# A minibinder against a restriction endonuclease

The starting design is a 70-residue minibinder that lays a helix and the edge of a sheet against a restriction endonuclease. All structures and binding effects here are computed, not measured.

Target sequence: MKAGHLTLAKVDAMTGTEFEDLVASLCRRDGCTQVRRVGGANDNRADVVGRLPDGRSLVIQCKRYAPTSTIAIRELRDLLGAKVHFAADLAVLVTTTRFSSPSERFALEHGILAVHRDHLGL

Starting binder: MRRFHAVVLVAGKEYRVVITSKREDASPFRAIVAAPRYAERIARETGSTAPVQATFTSSDDPPDFVLRLD

Computed backbone of the complex, before any changes:
């Protein structure tokens, strides 16, 4: 799958699993290492984990929602739980929709990288 | 030119950063991987050694700093 041929319409048609695979592939392509899909441990699981070149670990949740949706702060709180569970250095939430300004504020204040629809490189 | 708008928090102060790449298909992970470079740039420009927290933003307000990845 080539990112230059990927449209937001095609991303919106993906299953949640397909979107997770896309995010993992972008993570690997653009410099993260030890990237893997994770599953089934408990209520605080991440979807993808990986490492930066400097050794810091990251956990990633992927939320494939309708473009008219907005990420609620509770989604960010859930990701903080996963960050603690994995003892990760960074937490990333990647979505096909948008964050409100209060959600962006929450992410900044808690060290969450909020990746919204317009950031996907399409 | 691919552009990522971020807000960076250092020692209680917020800075607007635009991270750019000539790769039109660069993902946000390209910018995330480069975080030590922009932390170093902000430390140099502000005189602070405090830990840097950051997130991406939908705002396109004028940046305080521009970091070119390539």
């Amino acid at each position: 799958m080539k990112a230059g041929h990927l449209t937001l319409a095609k991303v919106d048609a993906m299953t949640g699993t397909e979107f997770e695979d896309l995010v993992a592939s972008l993570c690997r392509r653009d410099g993260c290492t030890q990237v893997r899909r994770v599953g089934g441990a408990n209520d605080n699981r991440a979807d993808v984990v990986g490492r930066l070149p400097d050794g810091r670990s990251l956990v990633i949740q992927c939320k494939r929602y309708a473009p008219t949706s907005t990420i609620a702060i509770r989604e960010l709180r859930d990701l903080l739980g996963a960050k603690v569970h994995f003892a990760a250095d960074l937490a990333v939430l990647v979505t096909t929709t948008r964050f409100s300004s209060p959600s962006e504020r929450f992410a900044l204040e808690h060290g969450i990288l909020a990746v919204h629809r317009d950031h996907l490189g399409l | 030119m691919r552009r990522f708008h971020a807000v960076v928090l250092v020692a209680g102060k917020e800075y607007r950063v635009v991270i750019t790449s000539k790769r039109e298909d660069a993902s946000p992970f390209r910018a995330i991987v480069a975080a030590p470079r922009y932390a170093e740039r902000i430390a140099r420009e502000t005189g602070s050694t405090a830990p840097v927290q950051a997130t991406f933003t939908s705002s396109d307000d004028p940046p305080d700093f521009v970091l070119r990845l390539d």

The binder's helix sets Pro28, Phe29, Ile32 and Val33 against a largely hydrophobic surface, while the preceding loop meets target Arg29 and Asp30. Its third strand runs along target Ile112 to His116, and its first two strands cover target Leu108.

Each round mutates the template, the best binder so far, and is compared with it.

## The helix and the loop before it

What happens when round 1 combines Arg2Ser, Val8Ile, Ser27Lys and Arg30His?

The set ranks lower. Ser2 loses arginine's hydrogen bond to the backbone of target His119, and Lys27 lacks serine's hydrogen bonds to target Asp30. His30 only grazes that aspartate, while position 8 stays peripheral. The lost polar contacts may matter, but no single mutation can be blamed.

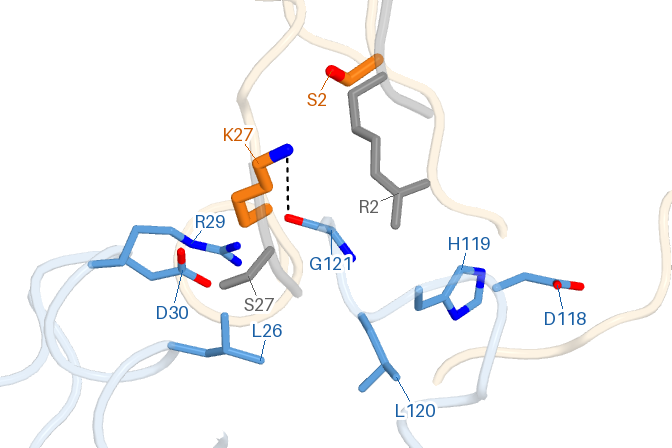
Ser27Lys and Arg2Ser near target Asp30 and His119, with old side chains gray, new ones orange and target residues blue. Only one of the repeated predictions is pictured each time, with dashes for its possible hydrogen bonds; only those that persist from model to model count as bonds in the text.

How does Ile32Met fare in round 2?

It is disfavored by the calculation. Methionine keeps target Leu113 but trades target Val92 for Leu52, and binder Ser27 loses its backbone hydrogen bond to target Asp30. A longer, more flexible side chain may seat the helix less well.

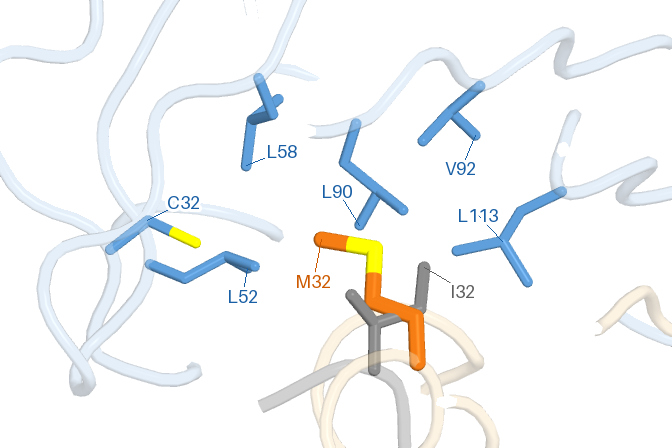
Ile32Met among target Leu52, Val92 and Leu113.

What does Arg23Glu do in round 3?

It is expected to enhance affinity, and this design becomes the template. Binder Arg23 forms a salt bridge with target Asp30 but also lies near the like-charged target Arg29. Glu23 makes no lasting contact, so relief from repulsion plausibly outweighs the lost bridge.

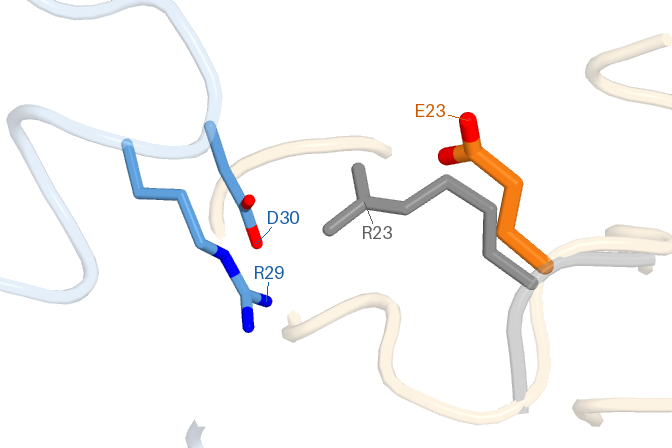
Arg23Glu beside target Arg29 and Asp30.

With Glu23 in place, what comes of Ile32Met in round 4?

It ranks far lower. This time the exchange is reversed, from target Leu52 to Val92. In both attempts, binder Ser27 loses its backbone bond and binder Val33 leaves target Gly31, suggesting that methionine unsettles its neighbors.

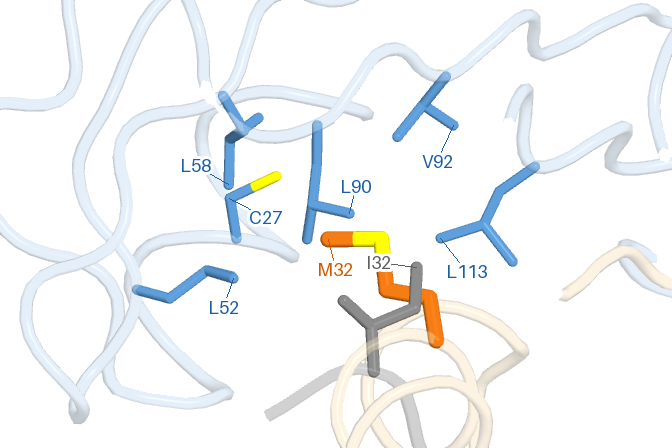
Ile32Met with target Leu52, Val92 and Leu113.

How does the loop respond to Ser27Asp in round 5?

The mutation is predicted to be highly damaging. Binder Ser27 hydrogen-bonds to target Asp30, whereas aspartate places a like charge beside it. Asp27 does form a salt bridge with target Arg29, but binder Asp25 loses its own, so there is probably little to offset the repulsion.

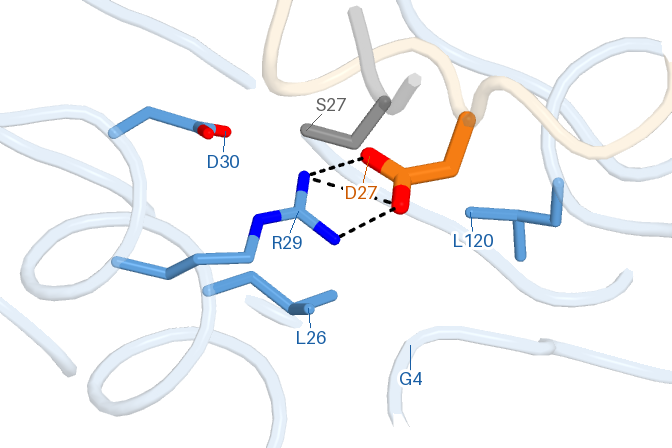
Ser27Asp near target Leu26, Arg29 and Asp30.

Round 6 brings Arg2Tyr, Glu14Trp, Phe29Lys and Arg30Lys; what follows?

The calculation strongly disfavors them and finds no reliable binding arrangement. In the template, binder Phe29 nestles against target Val23, Leu26, Cys27 and Ile60. Burying a charged lysine there is a likely problem, though the other mutations could contribute.

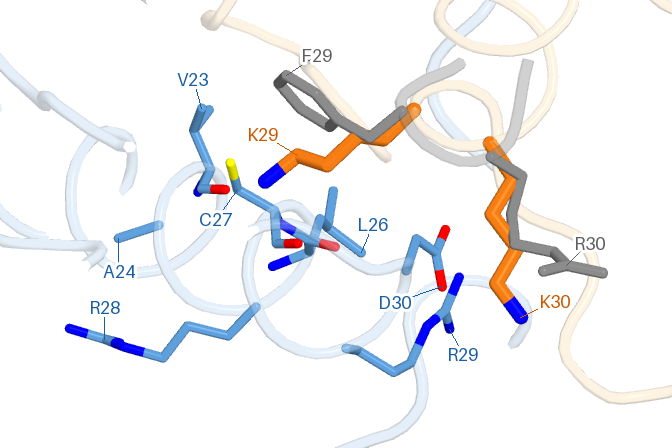
Phe29Lys and Arg30Lys, overlaid on the template's pose, near target Val23, Leu26, Cys27 and Asp30.

What is the effect of Phe29Trp in round 7?

It is expected to reduce affinity. Tryptophan keeps phenylalanine's partners and also reaches target Asp30, Val92 and Val94. However, binder Asp25 loses its salt bridge and binder Ser27 its backbone bond. The larger ring may gain its contacts by displacing the loop.

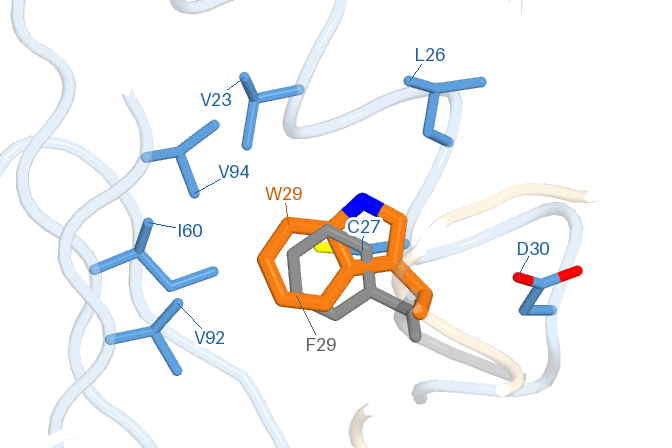
Phe29Trp among target Leu26, Cys27, Ile60, Val92 and Val94.

## The strands and the helix beside them

Where do Leu9Ile, Glu14Phe, Pro36Glu and Ala54Val place round 8?

They rank far below the template. Ile9 and Phe14 still touch target Leu108, but phenylalanine cannot keep glutamate's salt bridge to target Arg105. Glu36 gains a bridge to target Arg56, and Val54 stays marginal. Losing the acid at position 14 is one possible cause.

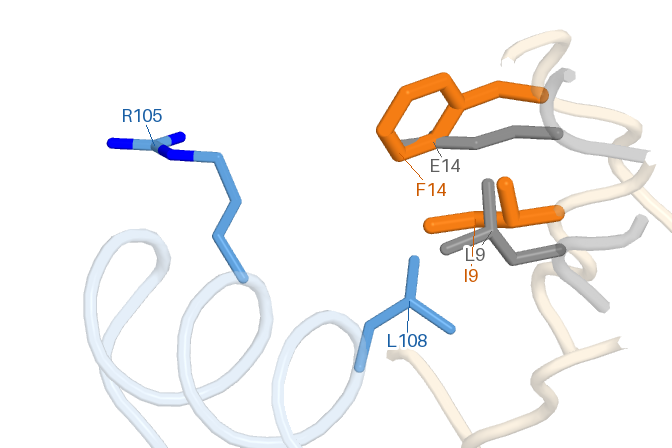
Glu14Phe and Leu9Ile beside target Arg105 and Leu108.

How do Ala26Asp, Val33Tyr, Gln53Leu and Phe56Leu compare in round 9?

The group is disfavored by the calculation. Asp26 brings negative charge near target Asp30, and Tyr33 shifts from target Gly31 and Pro53 to Leu52 and Arg56. Leu53 gives up hydrogen bonds to the target backbone, while Leu56 no longer covers target Ala114 and Val115. Any of these could be costly.

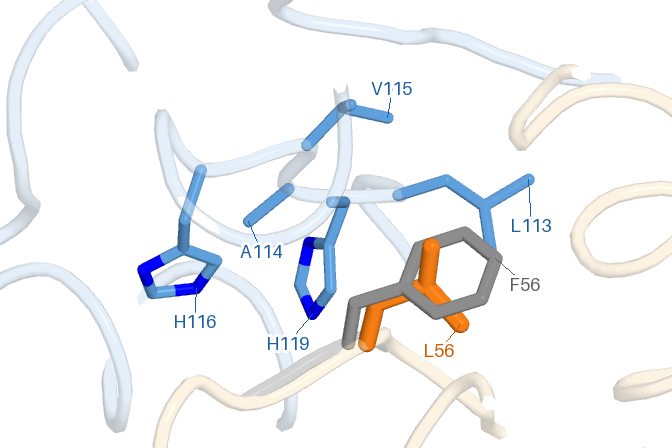
Phe56Leu along target Ala114, Val115, His116 and His119.

## Around target Asp30 and Leu108

What becomes of the design with Pro28Arg in round 10?

It ranks much lower, with no dependable placement on the target. Binder Pro28 rests on target Val115 and His119 at the start of the helix. A long, charged side chain probably suits that snug site poorly.

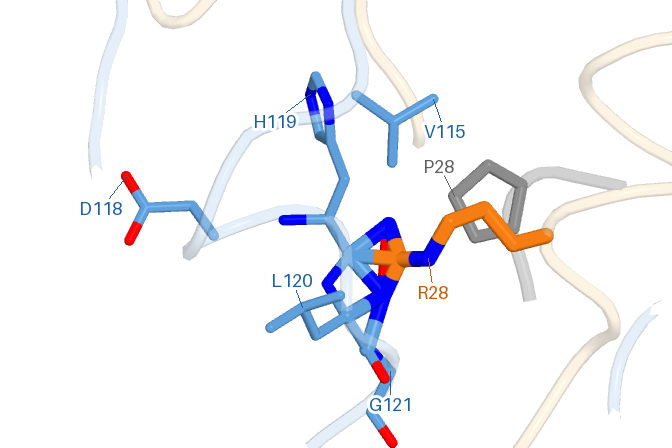
Pro28Arg near target Val115, His119 and Leu120.

How is Arg30Tyr judged in round 11?

It is predicted to be very damaging. Tyrosine lies against target Asp30 as arginine does, yet distant binder residues Gln53, Phe56 and Ser58 lose hydrogen bonds. Removing a positive charge beside the aspartate may matter, although no salt bridge is modelled there.

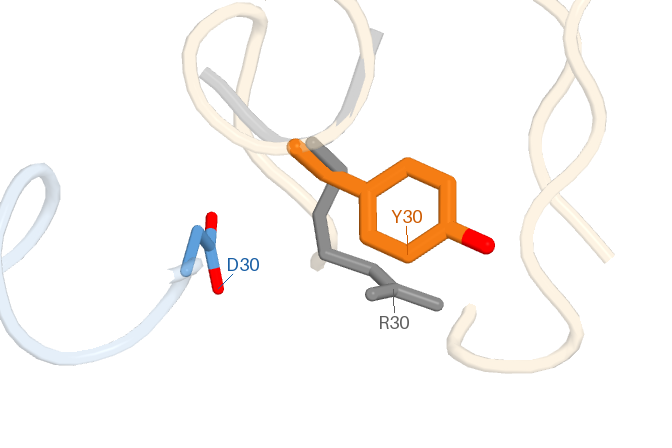
Arg30Tyr against target Asp30.

What results from Glu14Leu, Ile32Gly, Pro36Ser and Phe56Tyr in round 12?

Together they are expected to reduce affinity. Leu14 drops the bridge to target Arg105, and Gly32 removes most of the packing on target Leu52 and Leu113. Ser36 stays peripheral, while Tyr56 keeps the ring contacts but loses a backbone bond to target His116. Glycine may also weaken the helix.

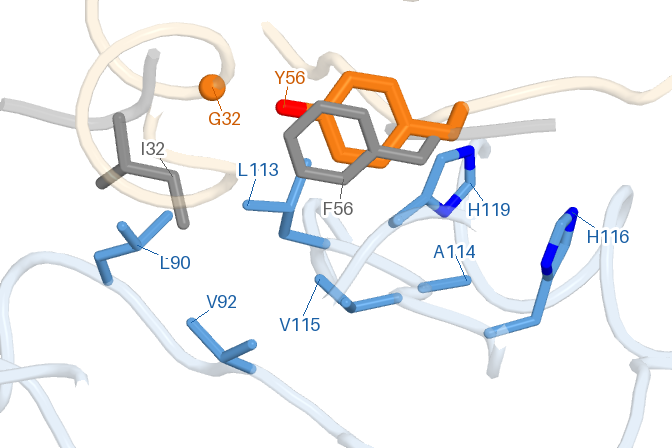
Phe56Tyr and Ile32Gly near target Val92, Leu113, Val115 and His119.

Round 13 makes Ser27Asn; how does it rank?

It ranks far lower. Asparagine still touches target Leu26 and hydrogen-bonds to target Asp30, but serine's backbone bond disappears, and binder Val33 leaves target Gly31 and Pro53. Since a neutral replacement also fares badly, serine's small size may matter here.

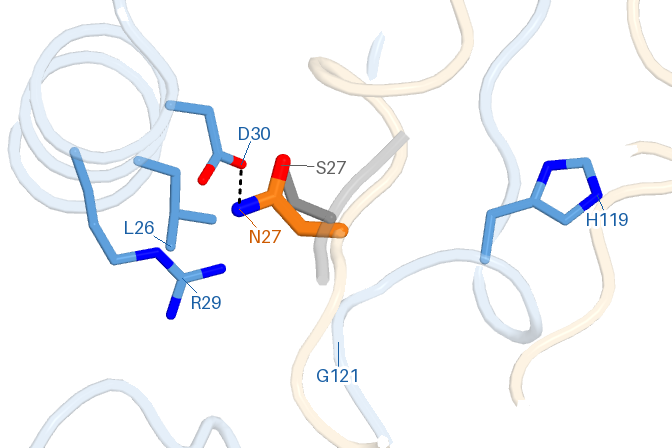
Ser27Asn beside target Leu26 and Asp30.

What does Val7Thr change in round 14?

The calculation disfavors it. Both residues touch target Leu108, so the contacts alone do not explain the result. Threonine swaps a methyl for a hydroxyl, presumably a poorer partner for leucine.

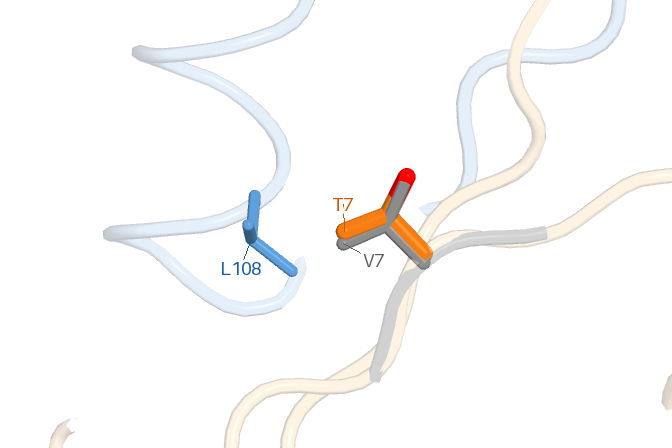
Val7Thr against target Leu108.

And what of Arg30Ala in round 15?

It is expected to reduce affinity sharply. Ala30 makes a backbone hydrogen bond to target Asp30 but loses arginine's side-chain packing. As with tyrosine, the positive charge is gone, which may be the shared cost.

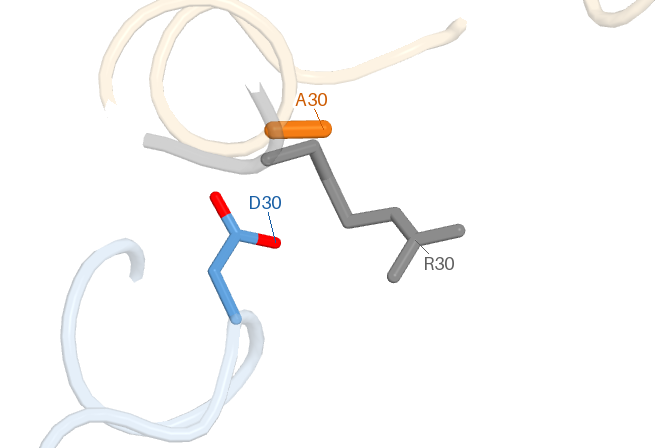
Arg30Ala beside target Asp30.

## Across the helix and sheet

How does round 16 fare with Glu14Asp, Pro28Ile, Pro36Leu and Thr57Val?

The set is predicted to be advantageous and becomes the template. Asp14 keeps the bridge to target Arg105 while leaving Leu108. Ile28 retains target Val115 and His119 and, unlike proline, has a backbone NH to donate. Both it and binder Phe29 now form backbone hydrogen bonds to target Asp30, as binder Ser27 loses its contacts.

Leu36 leans on target Arg56, which proline only brushes, and Val57 trades threonine's hydrogen bonds for packing on target Glu104. The new bonding at the helix's start may help, but no mutation is tested alone.

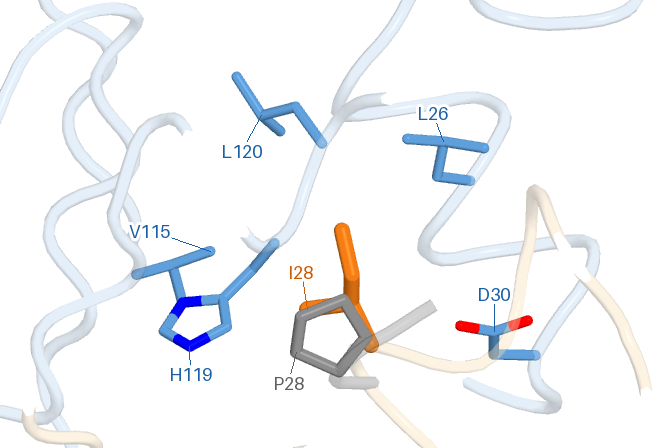
Pro28Ile near target Asp30, Val115 and His119.

What do Phe29Met, Val33Ala, Glu40Ala and Phe56Tyr do in round 17?

They are strongly disfavored by the calculation. Met29 loses touch with target Leu26, Leu58 and Ile60, and Ala33 with target Leu52 and Pro53. Ala40 gives up a salt bridge to target Arg56, and Tyr56 loses the backbone bond to target His116. Thinner hydrophobic packing probably contributes.

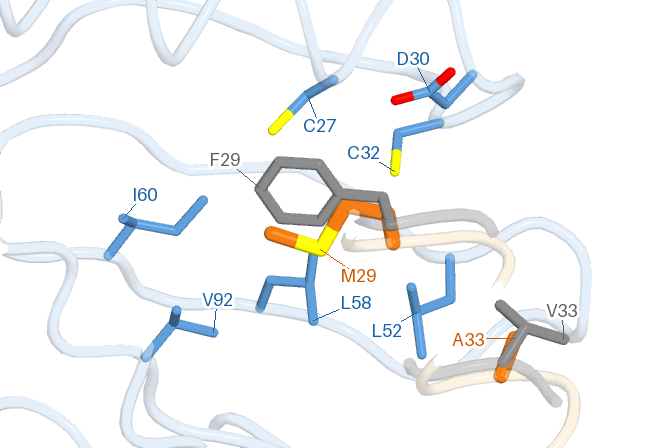
Phe29Met and Val33Ala near target Cys27, Leu52, Leu58 and Ile60.

## The interface as a whole

The best design comes from round 16. It carries Glu14Asp, Arg23Glu, Pro28Ile, Pro36Leu and Thr57Val, ranks above the start, and has a confidently predicted interface.

Final binder: MRRFHAVVLVAGKDYRVVITSKEEDASIFRAIVAALRYAERIARETGSTAPVQATFVSSDDPPDFVLRLD

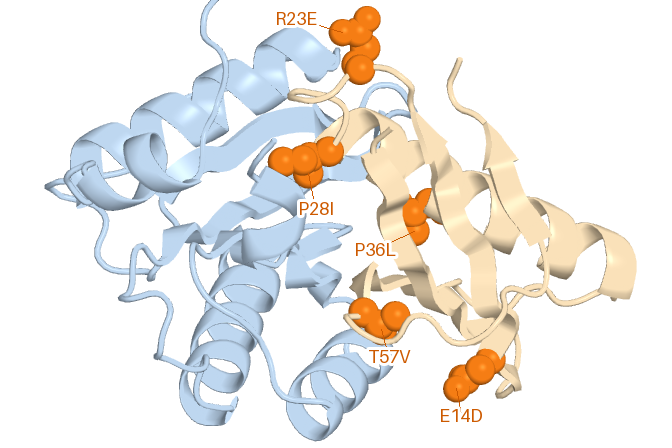
The final complex, with the target pale blue, the binder pale orange and side chains that differ from the start as orange spheres.

The predictions favor a closely fitted hydrophobic helix face on the binder: phenylalanine at 29, isoleucine at 32, valine at 33 and a nonpolar residue at 28. On the sheet, they favor valine at 7 against target Leu108. The best design also keeps Phe56 over target Val115 and His119, and Thr55 bonded to the target backbone.

Around this core, the calculations prefer serine at 27, arginine at 30 beside target Asp30, and glutamate over arginine at 23. An acid at 14 facing target Arg105 also looks useful, though it changes only alongside other mutations. They argue against positive charge at 28 or 29, acids crowding target Asp30, and longer or bulkier residues at 29 and 32, even when these reach more of the target.